# Helical minibinder designs against a Halomonas EnvC family protein

The target was a murein hydrolase activator of the EnvC family from Halomonas, possibly a single domain: GSSRPARQASLPDPGDLPASARRWPWPLDDYRIVRSFGADGRGTLQPMLLATDRGAQAKSVADGEVRFAESMRQLGQVVIVHHADNLQSVYALCERPLVANGDSVSRGTAVCEVGYSNDTERFDLLFDLRHGGKPIDPRRVLR

The starting design was a 72-residue minibinder: RRRRGEEEEELEEEFEELFRKLLRMIFDYLDRFSESKDEEARIKAFSIAMDLLDKFEKILAEELARRRRRLQ

Predicted starting complex, target first:
């Protein structure tokens, strides 16, 4: 067979996560994973997409400070929280933020209300976790 | 005497504002030029935006560090 190895790695798996990145709660109480973290073989790594129910609130996975909490057109409200050890969590497709730029948050603090996506007819949270700017598989950290 | 801490705090706030402005610009750009608004397009735009942000943030962090050394 003729294969083209030009696509990005599908499952980045850094073994050296900081000690603080352990046993974090999921950002939603009830959820269904509708898109897993990883590459789809076509290019860039894809964040996790979590389907939930109307009115669900995404919660910060760890103590931190809100770095960004603003409205974007196609991504809805986007919240980025900076945590210890250069970790960041990103919550997108929100209907509205529940925090503001510069706020301190604790683990479990509600950071946004999940929005409705007309094209999928679901309440989906886009969730991304980064260490040193590199995306990491949340299932290695979340419990 | 000199309140170096105030200048350092002011510099850090300036760079944090640049970070937010940059992120807004990246997302607005990708939103404007996306031909599709479905799930796949949104996820791809997000991933590209975050990768670009990572690159620019490294540049900003190096410049901030350089500016801080000049204050000492």
């Amino acid at each position: 067979g003729s294969s083209r190895p030009a696509r990005q790695a599908s499952l980045p798996d850094p073994g050296d996560l900081p000690a603080s990145a352990r046993r974090w709660p999921w950002p939603l109480d009830d959820y269904r994973i509708v898109r897993s973290f990883g590459a789809d073989g076509r290019g860039t790594l894809q964040p996790m997409l979590l389907a939930t129910d109307r009115g669900a609130q995404a919660k910060s996975v760890a103590d931190g400070e809100v770095r960004f909490a603003e409205s974007m057109r196609q991504l809805g409200q986007v919240v980025i929280v900076h945590h210890a050890d250069n970790l960041q969590s990103v919550y997108a497709l929100c209907e509205r933020p529940l925090v503001a730029n510069g706020d301190s948050v604790s683990r479990g603090t509600a950071v946004c209300e999940v929005g409705y996506s007309n094209d999928t007819e679901r309440f989906d949270l886009l969730f991304d976790l980064r260490h040193g700017g590199k995306p990491i598989d949340p299932r290695r950290v979340l419990r | 005497r000199r309140r170096r801490g105030e200048e350092e705090e002011e510099l850090e706030e300036e760079f944090e504002e640049l970070f937010r402005k940059l992120l807004r610009m990246i997302f607005d750009y990708l939103d404007r030029f996306s031909e599709s608004k479905d799930e796949e397009a949104r996820i791809k735009a997000f991933s590209i935006a975050m990768d670009l942000l990572d690159k620019f943030e490294k540049i900003l962090a190096e410049e901030l560090a350089r500016r801080r050394r000049r204050l000492q």

The binder laid two helices across a site of strands and loops. Helix 1 followed target Arg67, Phe68 and Glu70 to the loop from Met72 to Leu75. Helix 2 ran from target Arg35 and Asp119, over Pro47, Val90 and Leu126, to Arg130 and Gly133.

All structures and outcomes were computed, with the effect of each change inferred from a prediction of the interface and never measured. Each trial was built on, and compared with, the best design so far, called the incumbent.

## Trial 1: Phe27Leu/Arg42Phe

Phe27Leu/Arg42Phe sharply decreased predicted affinity and left no reliable pose. Binder Phe27 had rested on target Met72 and Leu75, while binder Arg42 had formed a salt bridge with target Asp119. A smaller hydrophobe and the missing charge could each have been responsible. The starting design remained the incumbent.

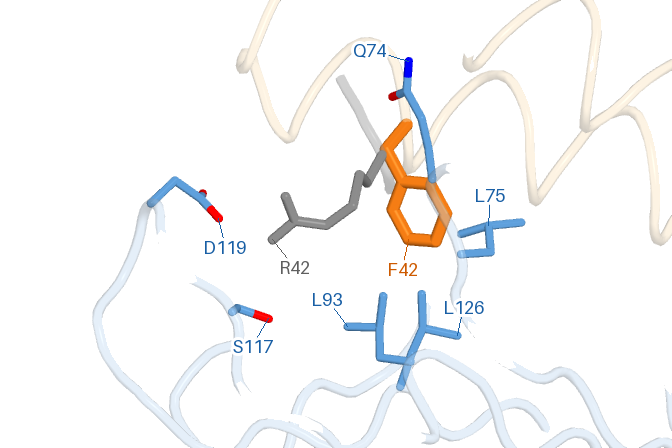
Arg42Phe, overlaid on the earlier pose near target Gln74, Leu75 and Asp119, with the old side chain gray, the new one orange and target residues blue. Each close-up shows one of several predicted models, with close polar atoms joined by dashes; the description keeps to bonds found in a majority of the models.

## Trial 2: Asp31Glu/Ser36Leu/Glu39Leu/Ile43Met

With Asp31Glu/Ser36Leu/Glu39Leu/Ile43Met, the design was predicted to bind more tightly. The longer Glu31 hydrogen-bonded to the target backbone at Arg73, Gln74 and Leu75, where aspartate had bonded only to Gln74. Binder Leu36 packed against that glutamine and bonded to it through its own backbone.

Binder Leu39 gave up salt bridges to target Arg35 and Arg122, but removed a negative charge beside target Asp124 and added nonpolar contact with Leu93. Binder Met43 traded target Gln46 for Leu49. Better loop bonding and less repulsion were both plausible causes, and all four changes were carried forward.

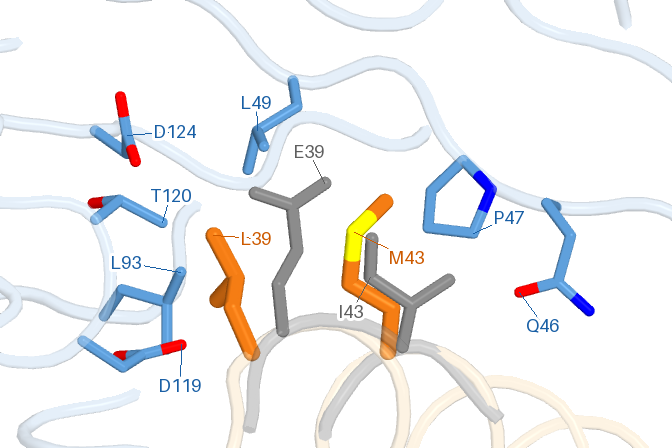
Glu39Leu and Ile43Met among target Pro47, Leu49, Leu93, Thr120 and Asp124.

## Trial 3: Glu16Trp/Glu31Ala/Asp38Met/Glu40Ala

Predicted affinity decreased with Glu16Trp/Glu31Ala/Asp38Met/Glu40Ala. Alanine at binder position 31 could not accept the target loop's hydrogen bonds. Binder Trp16 replaced a salt bridge to target Arg67 with packing, Ala40 lost one to target Arg35, and Met38 stayed peripheral. The combined loss of polar contacts probably mattered, and the changes were dropped.

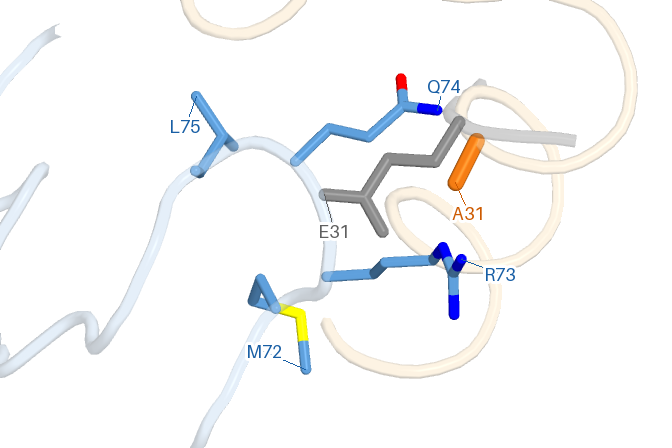
Glu31Ala beside target Met72, Arg73, Gln74 and Leu75.

## Trial 4: Glu31Ser/Glu40Ser/Asp54Gln/Glu57Asp

Glu31Ser/Glu40Ser/Asp54Gln/Glu57Asp left predicted affinity about level. Binder Ser31 only grazed target Arg73, and Ser40 exchanged its salt bridge for a backbone hydrogen bond to target Gln46. Binder Gln54 moved from target Gly133 to Gly132, while Asp57 still paired with target Arg67. The pose shifted, and new contacts along helix 1 may have offset the lost loop bonds. The incumbent stayed.

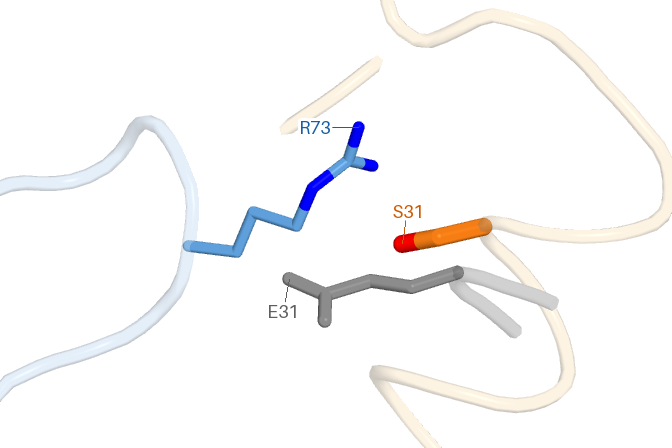
Glu31Ser near target Arg73, with the old binder overlaid on the new pose.

## Trial 5: Glu31Asp/Leu36Gly/Asp38Ser/Met50Leu

The Glu31Asp/Leu36Gly/Asp38Ser/Met50Leu variant was predicted to bind more weakly and was set aside. Binder Asp31 kept the bonds to the target loop's backbone, but Gly36 lost its hold on target Gln74, and Ser38 remained marginal. Binder Leu50 reached toward target Val90 and Asp128, while binder Phe46 lost Asp128. The cost may have lain at positions 36 and 50, though neither was isolated.

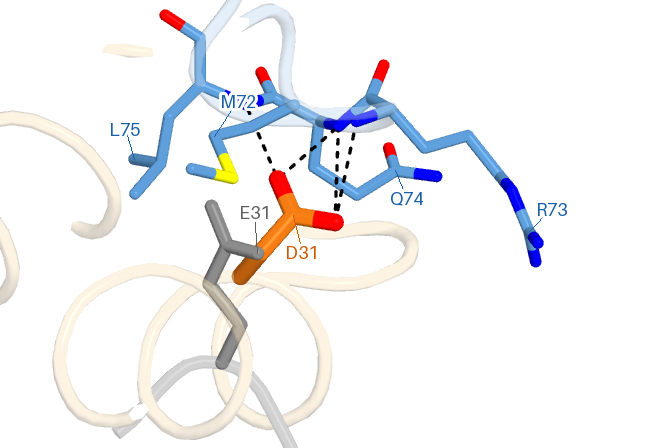
Glu31Asp against target Met72, Arg73, Gln74 and Leu75.

## Trial 6: Phe46Ile/Asp54Leu

Phe46Ile/Asp54Leu made little difference to predicted affinity and was not adopted. Binder Phe46 had covered target Pro47, Val90, Leu126 and Asp128. Isoleucine kept Leu126 and found Leu75 and Ala92, suggesting that this largely nonpolar patch could accept another sizeable hydrophobe. Binder Leu54 lay against target Gly133, as aspartate had.

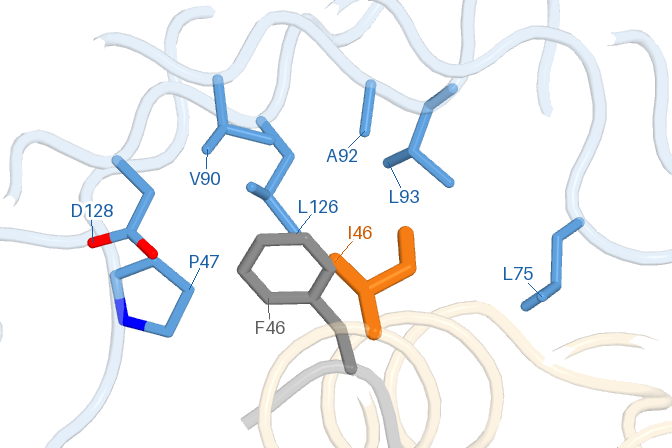
Phe46Ile among target Pro47, Leu75, Val90, Ala92 and Leu126.

## Trial 7: Leu23Ala/Asp51Asn

Predicted affinity increased with Leu23Ala/Asp51Asn, which became the incumbent. Binder Ala23 still touched target Phe68, and binder Asn51 replaced a salt bridge to target Arg130 with a neutral hydrogen bond. Binder Phe27 gained target Phe68 and Val78, and binder Phe46 gained target Ala92. The smaller alanine may have let the helices settle closer. Those same packing gains had appeared in trial 5, however, so they did not fully explain the improvement.

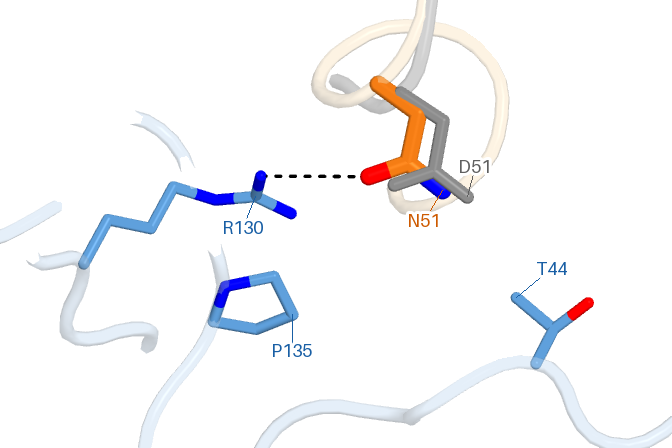
Asp51Asn near target Thr44, Arg130 and Pro135.

## Trial 8: Arg20Glu/Arg32Leu/Leu36Thr/Met43His

Arg20Glu/Arg32Leu/Leu36Thr/Met43His was predicted to bind far more weakly, with no dependable pose, and was discarded. Binder Arg20 had lain across target Arg67, Phe68 and Asn101, Leu36 against target Gln74, and Met43 on target Arg35, Pro47 and Leu49. Binder Arg32 had hardly made contact. Placing shorter or more polar side chains at three packing positions was the likely difficulty.

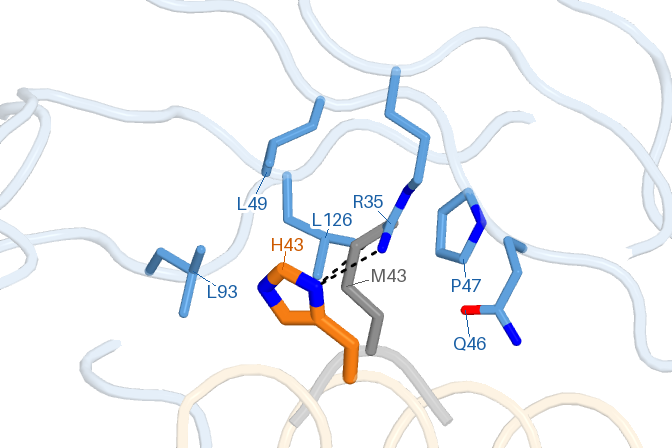
Met43His near target Arg35, Pro47 and Leu49.

## Trial 9: Glu31Asp/Leu39Glu/Phe46Thr/Asn51Gln

A large decrease in predicted affinity followed Glu31Asp/Leu39Glu/Phe46Thr/Asn51Gln, and the binder could not be placed with confidence. Binder Glu39 restored an acid where one had sat near target Asp124, and Thr46 offered little to cover the patch around target Val90. These seemed likelier causes than the length changes at binder positions 31 and 51, but that was only inference. Nothing was kept.

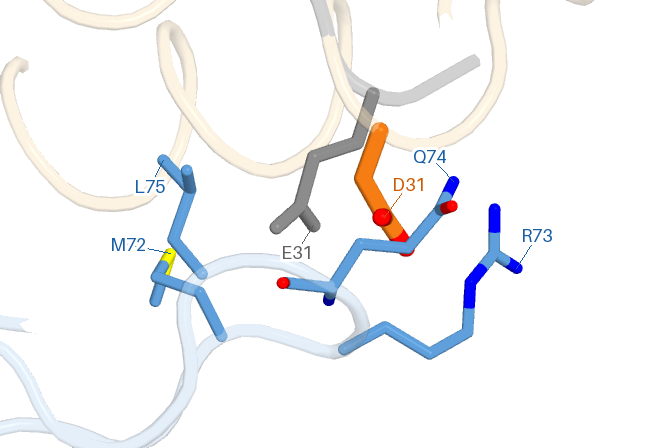
Glu31Asp overlaid on the earlier pose beside target Met72, Arg73, Gln74 and Leu75.

## Trial 10: Arg24Pro/Met50Leu

Arg24Pro/Met50Leu cut predicted affinity steeply, so the incumbent stood. Binder Pro24 touched target Phe68 and Glu70 but could not keep arginine's salt bridge to Glu70. Proline also lacks the backbone NH that a helix needs and may have strained helix 1. Binder Leu50 lost methionine's contact with target Ile80 and turned toward Val90 and Asp128.

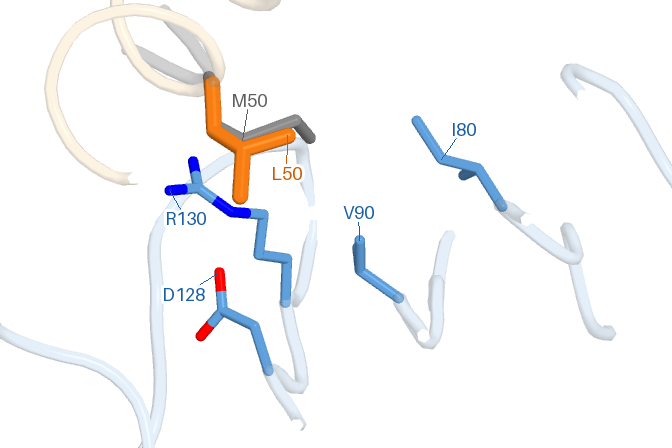
Met50Leu among target Ile80, Val90, Asp128 and Arg130.

## Trial 11: Arg24Lys/Leu39Asp

With Arg24Lys/Leu39Asp, the design was predicted to bind much more weakly. Binder Lys24 kept the positive charge but packed on target Phe68 without pairing with Glu70. Binder Asp39 lost leucine's packing against target Leu49 and Thr120 and brought a negative charge close to Asp124. The lost salt bridge and the repulsion could both have contributed, and neither change was retained.

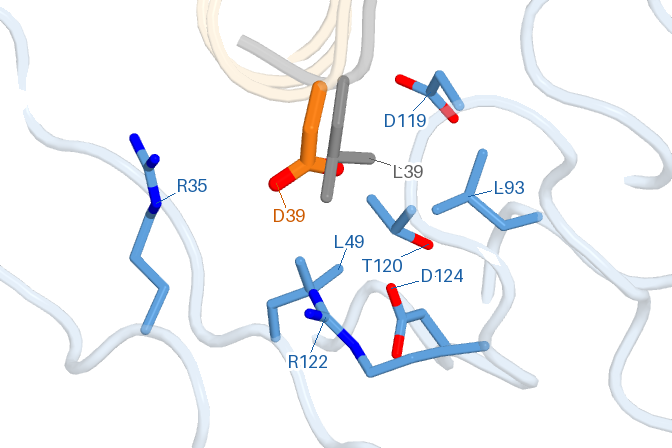
Leu39Asp near target Leu49, Asp119, Thr120 and Asp124.

## Trial 12: Met50Leu/Asp54Gly

Predicted affinity decreased for Met50Leu/Asp54Gly, which was dropped. Binder Leu50 left target Ile80 and Arg130 for Val90 and Asp128, and Gly54 scarcely reached target Gly133. Binder Phe46 also lost target Pro47 and Asp128, suggesting that branched leucine disturbed its neighbor a helical turn away.

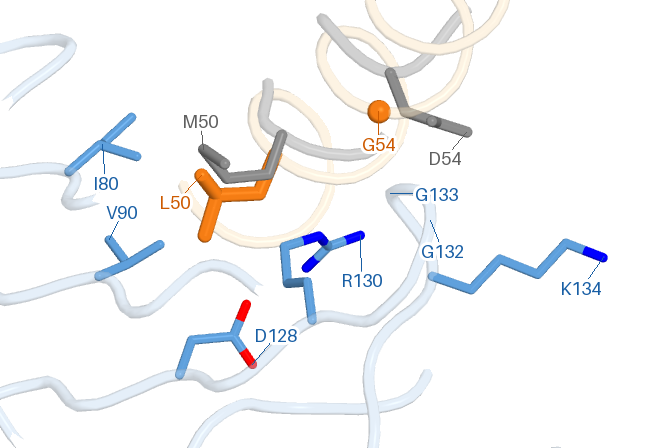
Met50Leu and Asp54Gly near target Ile80, Val90, Asp128, Arg130 and Gly133.

## Trial 13: Lys21Glu/Ala41Glu

Lys21Glu/Ala41Glu left predicted affinity essentially unchanged and was not carried forward. Neither binder position had a steady target contact before or after, which probably explained why the extra negative charge was tolerated.

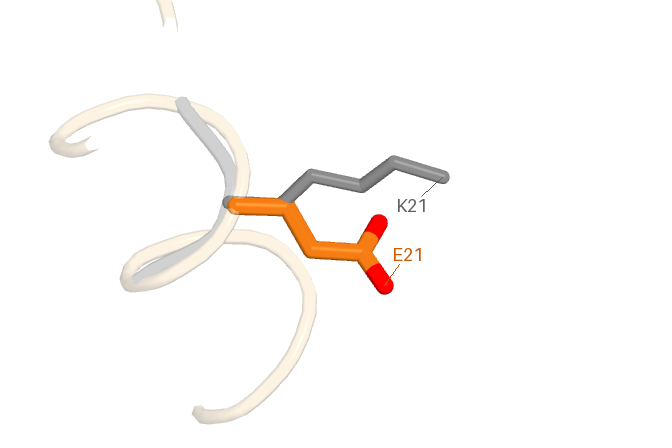
Lys21Glu, with no target residue close enough to be drawn.

## Trial 14: Glu31Ser/Lys58Leu

The Glu31Ser/Lys58Leu design was predicted to bind more weakly and was not kept. Binder Ser31 only brushed the target loop that glutamate had bonded, and Leu58 lost lysine's hydrogen bond to the backbone of target Gly132. Serine had been tolerated in trial 4, but with different accompanying changes and a shifted pose, so its cost appeared to depend on context.

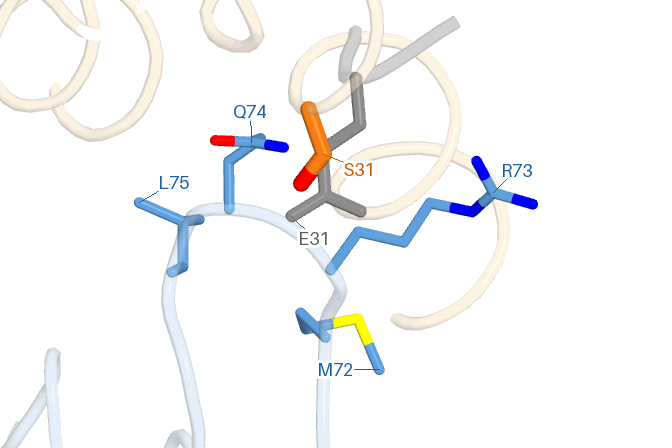
Glu31Ser facing target Met72, Arg73, Gln74 and Leu75.

## Trial 15: Phe19Tyr/Met43Ala/Met50Glu/Lys58Met

Phe19Tyr/Met43Ala/Met50Glu/Lys58Met decreased predicted affinity, leaving the incumbent in place. Binder Tyr19 still packed on target Arg67, but Ala43 was too short to fill methionine's place by target Pro47 and Leu49. Binder Glu50 gained a salt bridge to target Arg130 while approaching the like-charged Asp128, and Met58 lost the bond to target Gly132. Poorer packing and repulsion may have outweighed the new ion pair.

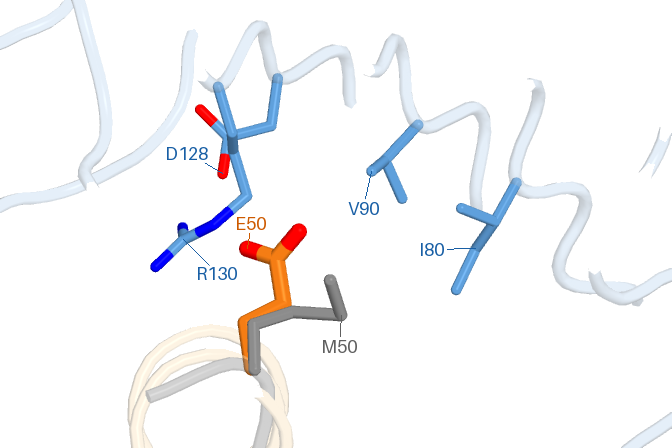
Met50Glu among target Ile80, Val90, Asp128 and Arg130.

## Trial 16: Asp38Ser/Glu40Asp/Ser47Ala/Asp54Gly

Predicted affinity held roughly steady with Asp38Ser/Glu40Asp/Ser47Ala/Asp54Gly, and the incumbent stayed. Binder Asp40 preserved the salt bridge to target Arg35, Ala47 gave up a hydrogen bond to target Gln46, and Ser38 and Gly54 made only glancing contact. Binder Lys58 also lost target Gly132 without evident cost. The tolerance of Gly54 here pointed toward Met50Leu as the liability in trial 12.

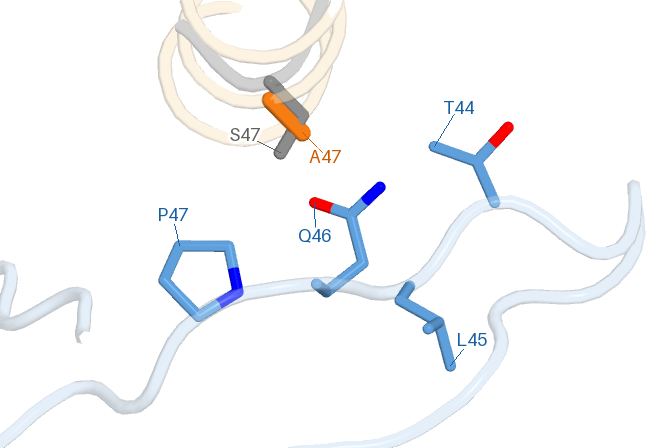
Ser47Ala beside target Thr44, Leu45, Gln46 and Pro47.

## Trial 17: Phe19Glu/Arg20Met/Phe46Tyr/Leu53Phe

Phe19Glu/Arg20Met/Phe46Tyr/Leu53Phe was predicted to bind far more weakly and was abandoned. Binder Glu19 replaced packing on target Arg67 with a salt bridge, while binder Met20 and Glu57 lost contact with that arginine. Binder Tyr46 hydrogen-bonded to target Asp128, and Phe53 had no steady contact. Burying a hydroxyl or disturbing the packing around target Arg67 may have been costly, but the contacts did not explain so large a decrease.

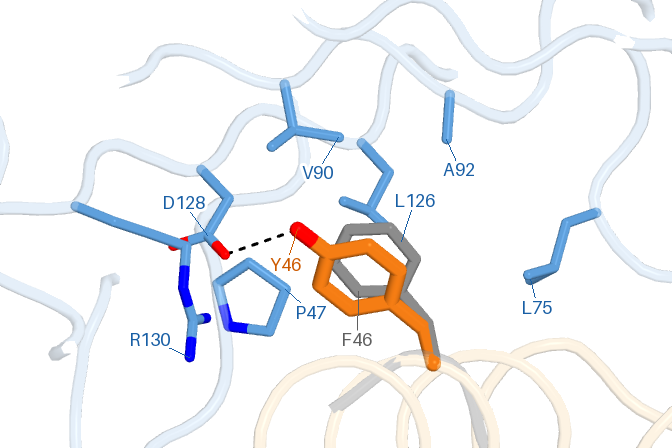
Phe46Tyr among target Pro47, Leu75, Val90, Leu126 and Asp128.

## Trial 18: Met50Leu/Asp54Ser

Met50Leu/Asp54Ser brought a decrease in predicted affinity and was not adopted. Binder Ser54 added a hydrogen bond to the backbone of target Gly133, but Leu50 again lost target Ile80, and binder Phe46 again lost target Pro47 and Asp128. Every variant containing Leu50 had fared worse, which suggested that flexible, unbranched methionine fitted better, although leucine was never tried alone.

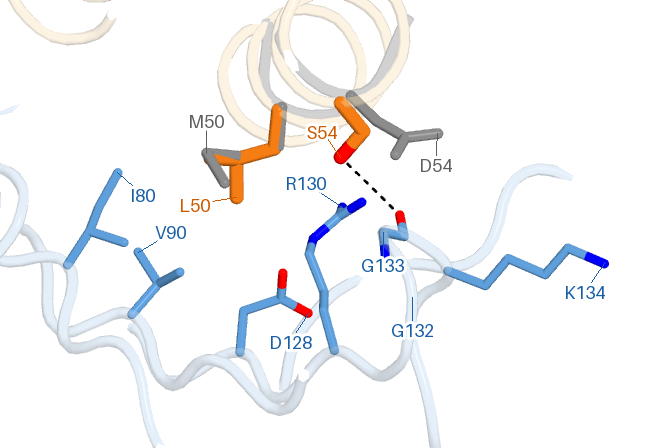
Met50Leu and Asp54Ser near target Ile80, Val90, Asp128, Arg130 and Gly133.

## The final design and what the predictions favored

The best design came from trial 7 and carried Leu23Ala/Asp31Glu/Ser36Leu/Glu39Leu/Ile43Met/Asp51Asn. Its interface was modelled confidently, and it was predicted to bind far more tightly than the start.

Its sequence was: RRRRGEEEEELEEEFEELFRKLARMIFDYLERFSELKDLEARMKAFSIAMNLLDKFEKILAEELARRRRRLQ

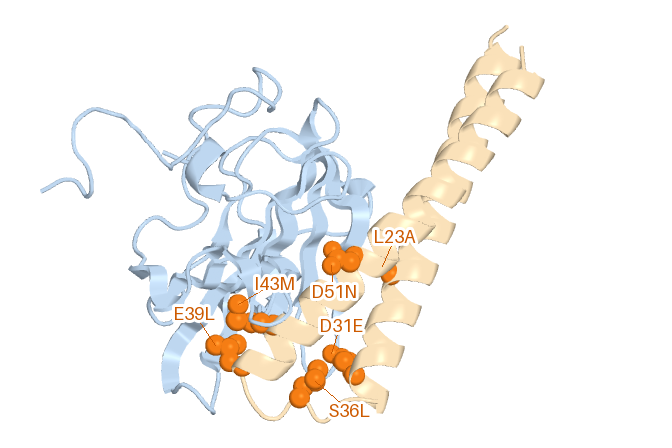
The final complex, with the target pale blue, the binder pale orange and side chains that differ from the start as orange spheres.

Because changes always came in groups, each preference was an inference. On helix 1, the predictions favored Phe27 against target Phe68, Met72, Leu75 and Val78, with a small Ala23 nearby. They favored Arg20 across target Arg67 and Phe68, and Arg24 paired with target Glu70. The target loop from Arg73 to Leu75 was best served by binder Glu31 bonding to its backbone and Leu36 packing on Gln74.

On helix 2, they favored a nonpolar stripe: Leu39 by target Leu49, Met43 on target Pro47, phenylalanine or perhaps isoleucine at position 46 over target Leu126, and Met50 reaching target Ile80. Beside it, binder Arg42 paired with target Asp119 and neutral Asn51 bonded to target Arg130. Binder positions 21, 38, 41, 47 and 54 appeared tolerant.

The predictions argued against acids at binder positions 39 and 50, where target Asp124 and Asp128 lay close. They also disfavored leucine at 50, small or polar residues at 36 and 43, threonine or tyrosine at 46, and the replacements tried for Arg20 and Arg24. Overall, they favored close nonpolar packing flanked by well-placed polar contacts, with binder acids kept clear of the target's own.